How can a small helical protein get a grip on a surface made mostly of loops? On the putative DUF2513 protein from Rhodobacterales, the site offered bulky tryptophans and exposed backbone along one stretch, and a glycine-proline turn flanked by polar strand residues along another. A binder had to cover the greasy rings while finding partners for the polar groups among them. All structures and binding effects described here were computed, and none was measured in a laboratory.

Target sequence: MAEMAMWGIDMRRDDELIRKYMFEMEDAPEWVVWFMPDEGDEEGEAKYYHLRLLADEGFLQETGPNGCNFRITNAGHDFIGMMRDEGLWKQMKIRASTVVPRYGLRLLFEVGNAIVRNRLAELGVPLD

Starting binder, a 74-residue miniprotein: NDDDDEDGPPTPRQERIVLDFLEENHPDVWKSLDALDAAQADFMKRNPGLSPKKMAKYMKLFVKTFHEMQRLHQ

This is the structural model for those sequences.
Amino acid sequence: MAEMAMWGIDMRRDDELIRKYMFEMEDAPEWVVWFMPDEGDEEGEAKYYHLRLLADEGFLQETGPNGCNFRITNAGHDFIGMMRDEGLWKQMKIRASTVVPRYGLRLLFEVGNAIVRNRLAELGVPLD
Amino acid sequence: NDDDDEDGPPTPRQERIVLDFLEENHPDVWKSLDALDAAQADFMKRNPGLSPKKMAKYMKLFVKTFHEMQRLHQ
């Protein structure tokens, strides 16, 4: 309880941390990752916060009776694919910020999907 | 008693406890994430007196053992 209070005001979603943690999840040797931050571990608390945000939007699935079991969902793998393309990632952030200055993860992902759909149209793939 | 070392790595006794519990009560745990969730929940229900930190150590062991059993069956 006490350690939770020290994070609340200054803890913010950081897109580069989202990217970092999703890469760590994909690069993990096992597909279910157990993670719970230690008391007083500011870095661990920030990581847990970001993993929970990713789970809230369906890019991770958090399971277990007290949580802390994480796996990448299919949407999470799609998002990672966008994140690993540096040009696409930058374009997603730029375009999302022009729509909403403080965009969320869902908007960021949907902007990425829109960019990919436009690339398909440029290649002559029907989109409907 | 080594059960009071909540910060240390899992002990051989704790690893035995998890393995025996799974073999006896959840022999199919390796098959799915739902089976892992059920095994973790069952252990928590049967051991309500464990401290939060010690329970977390067991939950981590369940995930480790889940993967080990998957590798043996897959």

The binder met the target with its second and third helices. Every mutation below was in the binder, and each variant was built on, and compared with, the best design so far.

The first variant, p.Val63His, replaced a helix 3 valine that lay against the target's Val32 and Trp34. The predicted effect was strongly negative. No reliable binding arrangement emerged, perhaps because a larger, polar ring fitted poorly between these nonpolar side chains.

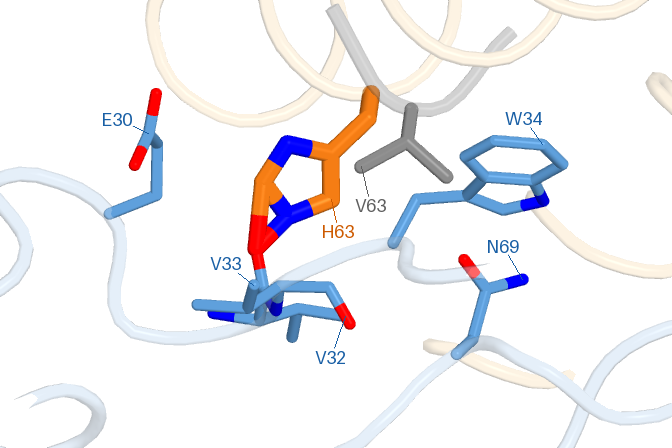
Close-up of p.Val63His with target Val32, Val33 and Trp34; the old side chain is gray, the new one orange and the target blue. In every panel, a dashed line is a polar contact in that particular model; the text counts only contacts that most of the models share.

In helix 2, p.Asp37Gln changed an aspartate that touched the target's Gly64 and hydrogen-bonded to its backbone. Computed binding went down, and the binder's placement became uncertain. A neutral amide is generally a weaker hydrogen-bond acceptor than a carboxylate, which may have mattered here.

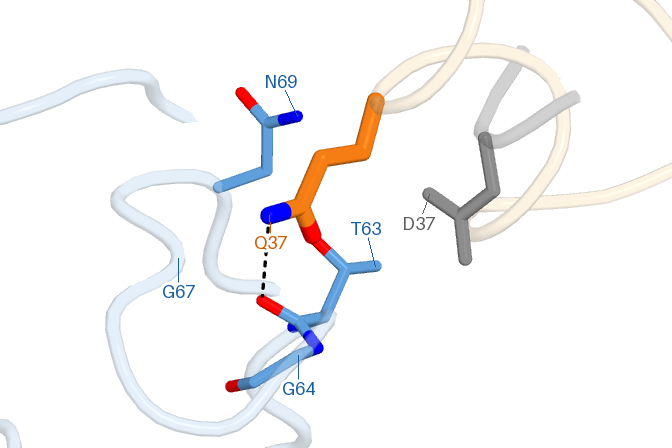
p.Asp37Gln with target Thr63, Gly64 and Asn69.

The pair p.Leu36His + p.Met44Tyr also lay in helix 2, where Leu36 had grazed the target's Asn69 and Met44 had rested on its Pro65 and Asn66. This variant was far inferior by the score and had no dependable pose. Either rigid ring could have crowded the interface, but their effects could not be separated.

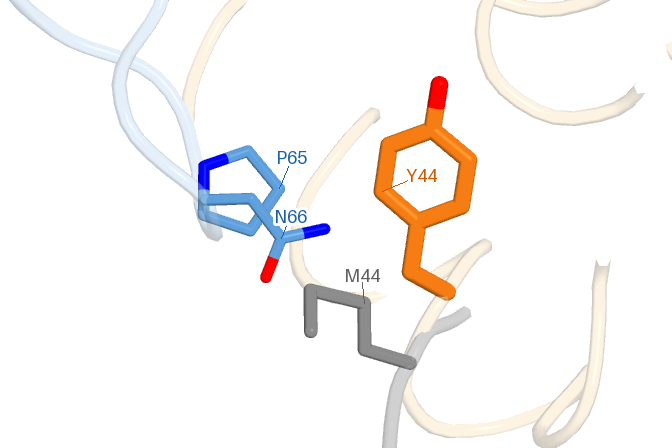
p.Met44Tyr with target Pro65 and Asn66.

With p.Gln40Met, the binder gave up a helix 2 glutamine that packed against target Pro65 and hydrogen-bonded to target Asn69. Predicted binding was essentially unchanged, and the glutamine stayed. Methionine kept the proline contact without the hydrogen bond, suggesting that the bond was dispensable or that nonpolar packing compensated.

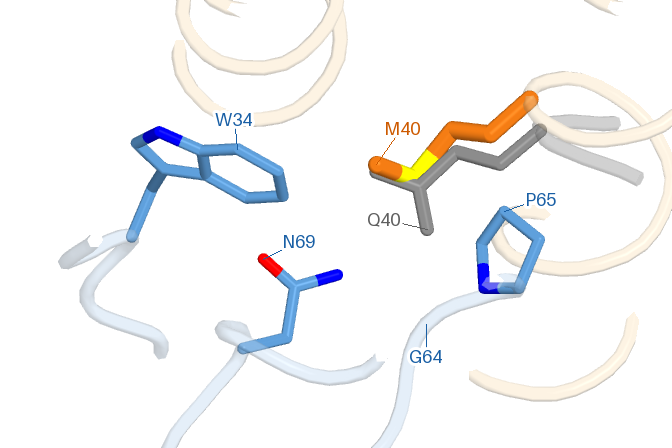
p.Gln40Met with target Pro65 and Asn69.

Next came p.Leu33Met + p.Met44Ala. Leu33, in helix 2, had touched the target's Trp31, Val32 and Arg71, while Met44 covered its Pro65 and Asn66. The pair was predicted to diminish binding. Met33 kept the leucine's partners and reached target Thr63 and Asn69, but Ala44 made no lasting contact. Uncovering the proline may have outweighed that gain, though neither mutation was tested alone.

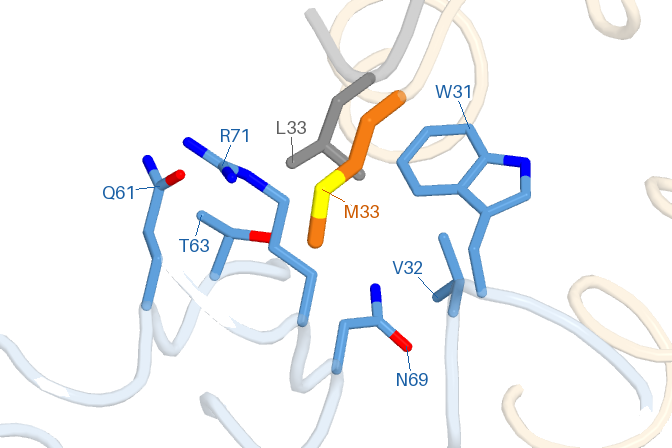
p.Leu33Met with target Trp31, Val32, Thr63, Asn69 and Arg71.

The mutation p.Asp37Ser returned to the aspartate bonded to the target's Gly64 backbone. The result was expected to be a weaker binder, and its position on the target was unresolved. Serine is short and, like glutamine, uncharged, so the lost carboxylate was a plausible common cause.

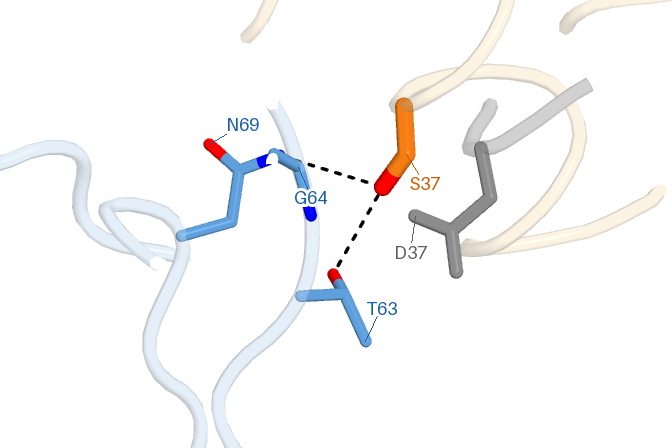
p.Asp37Ser with target Thr63, Gly64 and Asn69.

At the margin of the interface, p.Ala41Ser added a hydroxyl to a helix 2 residue that only brushed target Pro65. Computed binding went up, making this the best design so far. Serine brushed the proline just as lightly, so the contacts did not explain the gain.

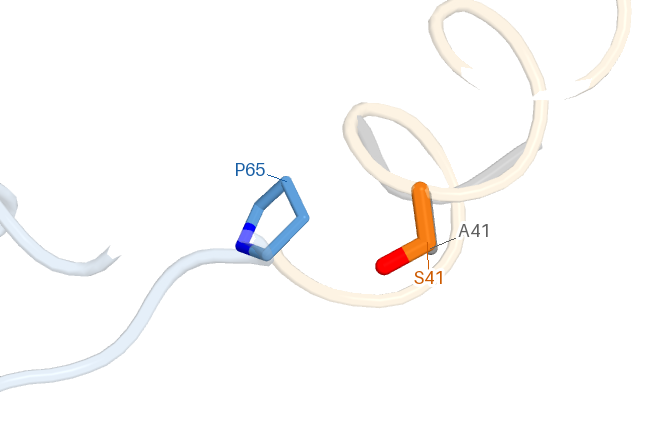
p.Ala41Ser with target Pro65.

In helix 3, p.His67Gln replaced a histidine that lay against the target's Glu30 and Val32 and hydrogen-bonded to the Val32 backbone. The mutation was predicted to diminish binding sharply. Glutamine bonded to the backbone of both target Trp31 and Val32, yet binder Leu33, Ala56 and Val63 lost their contacts with target Thr63, Met36 and Trp34, respectively. The flat ring may have helped seat the whole helix in a way that a flexible amide could not.

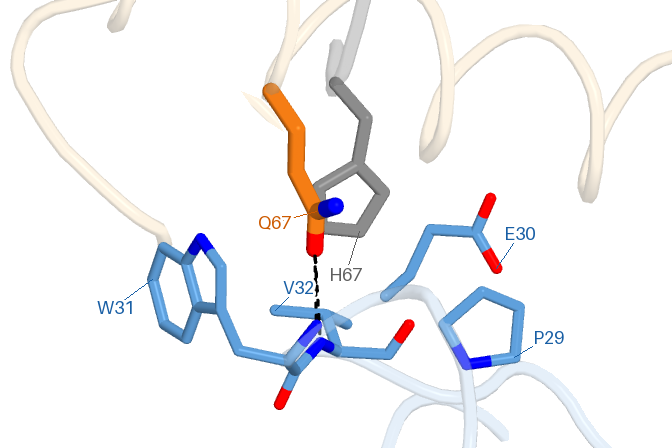
p.His67Gln with target Glu30, Trp31 and Val32.

The variant p.Val63Tyr put an aromatic ring where valine had nestled against target Val32 and Trp34. Computed binding fell steeply, with no credible docked arrangement. Together with the histidine result, this suggested a space too tight for a ring.

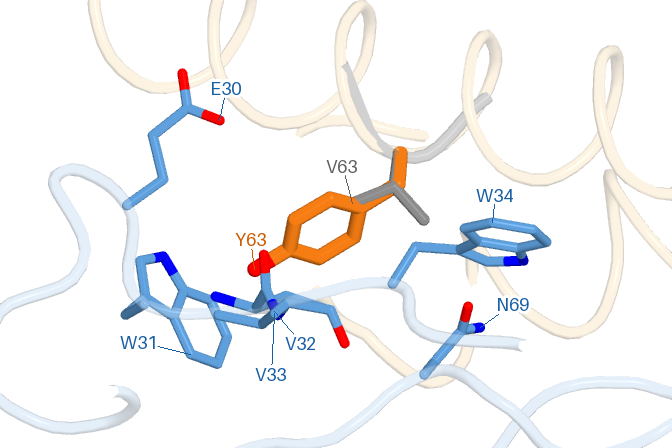
p.Val63Tyr, laid onto the earlier design's pose, with target Val32, Val33 and Trp34.

One turn earlier in helix 3, p.Lys60Ala shortened a lysine that leaned on target Trp34. The predicted effect was neutral, and the mutation was not kept at this stage. Alanine still touched the tryptophan, implying that the base of the side chain supplied the useful packing and the positive charge added little.

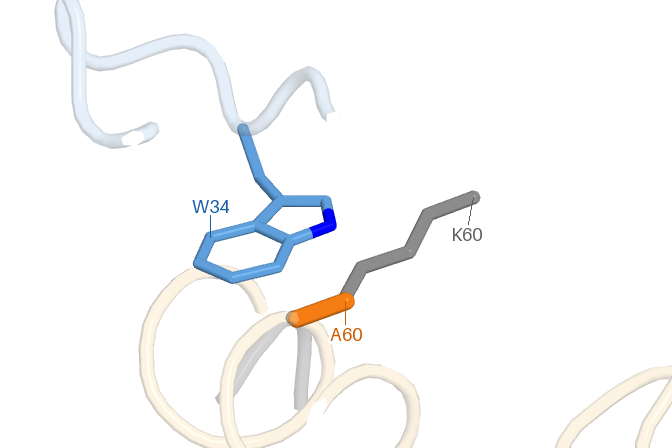
p.Lys60Ala with target Trp34.

Near the end of helix 3, p.Phe66Lys + p.Arg71Gln altered a phenylalanine that packed against target Trp31 and an arginine that, in the starting design, formed a salt bridge with target Glu30. The variant was expected to be a much weaker binder. It had no trustworthy pose, and the loss of aromatic packing, of charge pairing or of both could have been responsible.

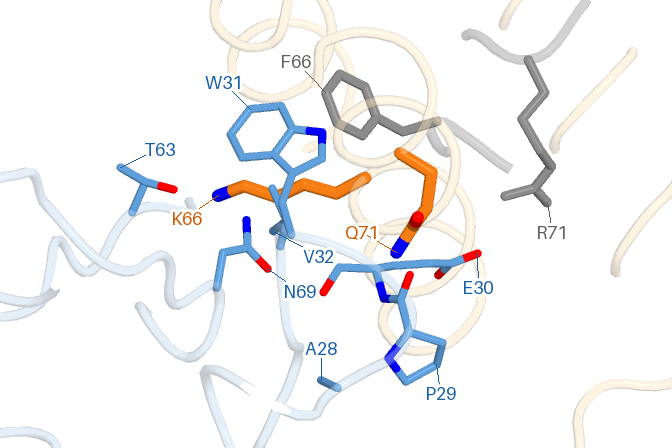
p.Phe66Lys + p.Arg71Gln, laid onto the earlier design's pose, with target Glu30, Trp31 and Val32.

With p.Lys60Asp, the lysine beside target Trp34 became an acid. The predicted effect was severely negative, and the complex could not be placed with confidence. Since alanine had been tolerated, losing lysine was an unlikely explanation. More probably, a short carboxylate sat badly against the indole face, and aspartate also tends to weaken helices.

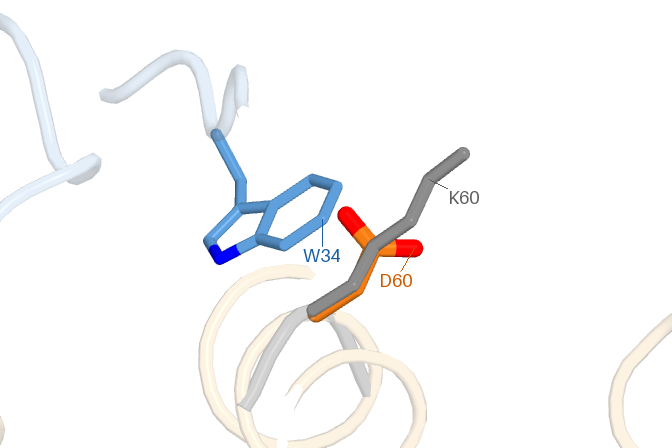
p.Lys60Asp, laid onto the earlier design's pose, with target Trp34.

The mutation p.Gln70Ser trimmed a helix 3 glutamine that hydrogen-bonded to target Trp31. This variant was inferior by the score. Serine had no steady partner, presumably because it could not reach the tryptophan, and binder Leu33 traded its contact with target Thr63 for one with Trp31.

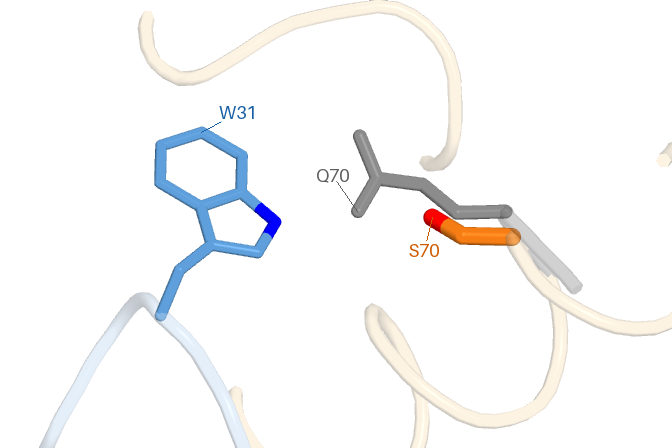
p.Gln70Ser with target Trp31.

In p.Met59Leu + p.Phe66Glu, both changes fell in helix 3, where Met59 had touched target Pro65 and Phe66 target Trp31. Computed binding dropped a long way, leaving no well-defined pose. A charge in place of phenylalanine again accompanied a large loss, which hinted that the ring mattered, although a second mutation clouded both tests.

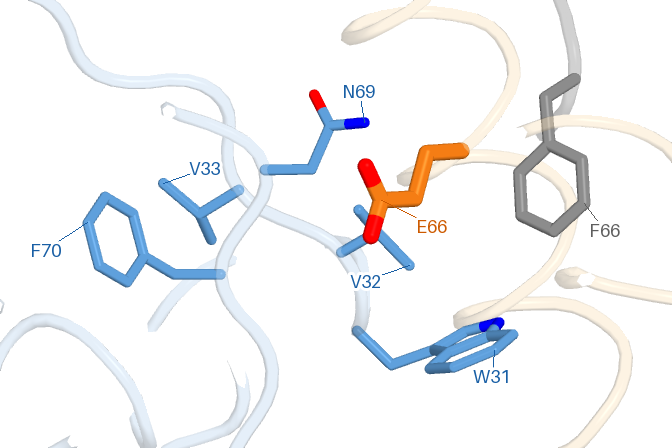
p.Phe66Glu, laid onto the earlier design's pose, with target Trp31, Val32 and Val33.

The combination p.Ala56Asn + p.Lys60Ala changed a helix 3 alanine that touched target Trp34 and Met36, along with the lysine on Trp34. It was predicted to boost binding, and both mutations joined Ser41 in the best design so far. Asn56 hydrogen-bonded to the target's Trp34, Asp38 and Met36 backbone, while Ala60 stayed against Trp34. Elsewhere, binder Gln40 reached Trp34 and His67 bonded to the Trp31 backbone, as Leu33 and Met44 let go of target Thr63 and Asn66. Because p.Lys60Ala alone had been neutral, the likely source of the gain was asparagine, whose amide can both donate and accept hydrogen bonds.

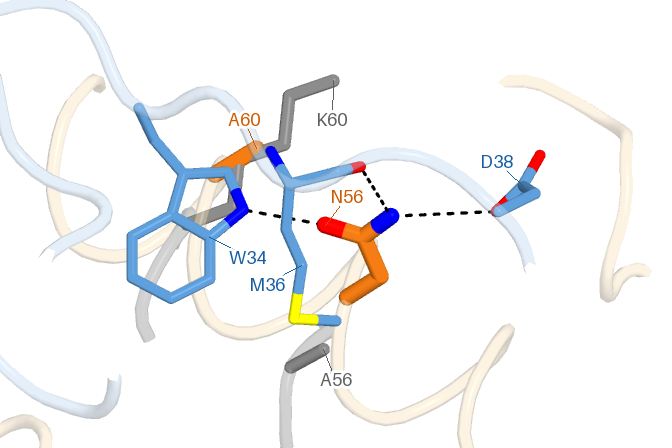
p.Ala56Asn + p.Lys60Ala with target Trp34, Met36 and Asp38.

Back in helix 2, p.Asp37Glu lengthened the acid at the target's Gly64 backbone by one methylene. The predicted effect was positive, and glutamate was carried forward. It kept the backbone bond, added hydrogen bonds to target Thr63 and Asn69, and packed against Thr63, while binder Phe66 gained contact with target Val32. Glutamine, of similar length, had fared worse than aspartate in the starting design, so the benefit seemed to require charge as well as reach.

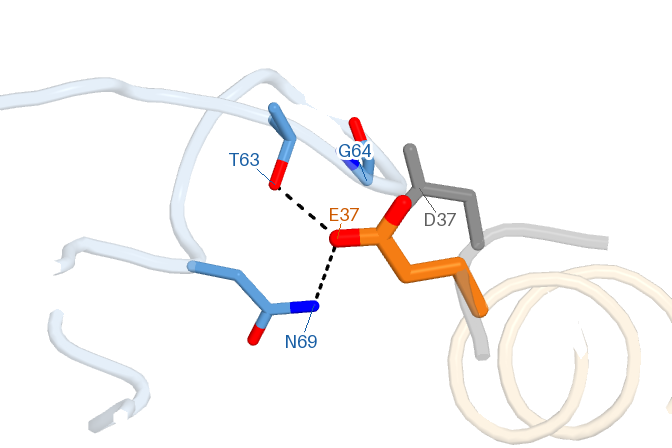
p.Asp37Glu with target Thr63, Gly64 and Asn69.

The variant p.Ala60Val enlarged the alanine now resting on target Trp34. Computed binding went down. Valine still touched the tryptophan, and binder Met44 gained contact with it, but binder Val63 lost its own. Branching close to the backbone, which lysine and alanine both lack, may have disturbed the fit around the ring.

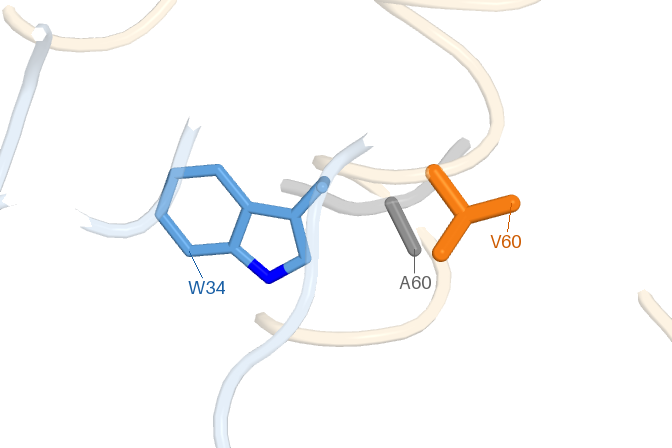
p.Ala60Val with target Trp34.

In this newer background, p.His67Gln replaced a histidine that packed against target Glu30, Trp31 and Val32 and bonded to the Trp31 backbone. The variant was markedly inferior by the score. Glutamine hydrogen-bonded to Trp31 and to the backbone of Trp31 and Val32, but stopped packing on Val32, while binder Val63 lost target Trp34 and Phe66 lost target Val32. As before, extra hydrogen bonds apparently could not repay lost packing.

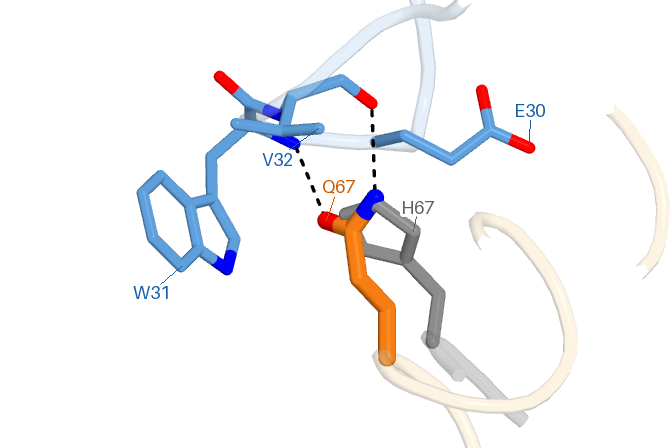
p.His67Gln with target Glu30, Trp31 and Val32.

The mutation p.Glu37His replaced the glutamate bonded to the target's Thr63, Asn69 and Gly64 backbone. It was predicted to diminish binding greatly. Histidine retained all those partners and also touched target Pro65, so the contacts alone did not account for the loss. A preference for negative charge would fit every substitution tried at this position.

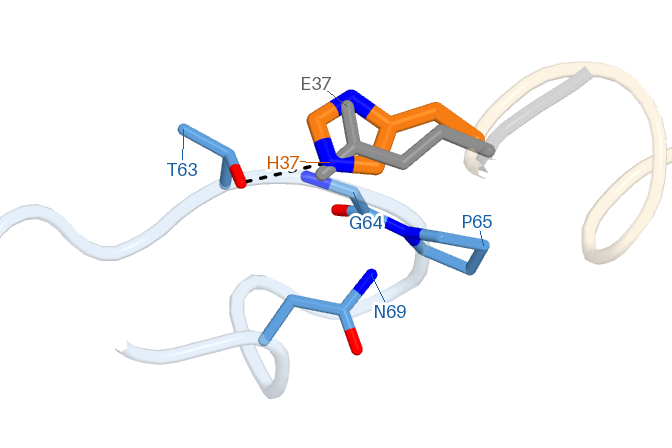
p.Glu37His with target Thr63, Gly64, Pro65 and Asn69.

The best design overall carried p.Asp37Glu + p.Ala41Ser + p.Ala56Asn + p.Lys60Ala. It was expected to be a much stronger binder than the starting design, and its interface was predicted with confidence.

Final sequence: NDDDDEDGPPTPRQERIVLDFLEENHPDVWKSLDALEAAQSDFMKRNPGLSPKKMNKYMALFVKTFHEMQRLHQ

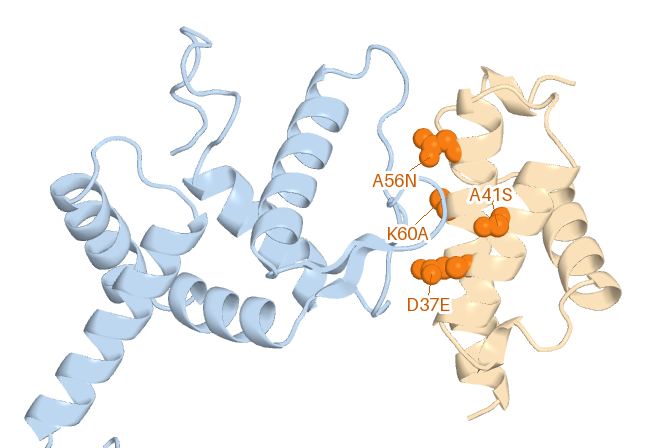
The whole final complex, with the target in pale blue, the binder in pale orange and the side chains that differ from the start as orange spheres.

For this target, the predictions favored close packing of helix 3 along the tryptophan-bearing loop. That meant a compact nonpolar Val63 against target Val32, Val33 and Trp34, alanine or lysine at binder position 60 beside Trp34, and the His67 ring against target Glu30, Trp31 and Val32. Gln70 supplied the reach to bond with target Trp31, and an aromatic Phe66 probably helped, though it was never changed alone.

The favored polar anchors were an acid at binder position 37, preferably glutamate, facing target Thr63, Gly64 and Asn69, and an asparagine at 56 facing target Trp34, Met36 and Asp38. Near target Pro65, binder position 40 accepted glutamine or methionine, serine was preferred to alanine at 41 for unclear reasons, and Met44 appeared worth keeping. The predictions argued against rings at binder position 63, aspartate or valine at 60, glutamine at 67, serine at 70 and the uncharged replacements tried at 37, even where a substitution added contacts.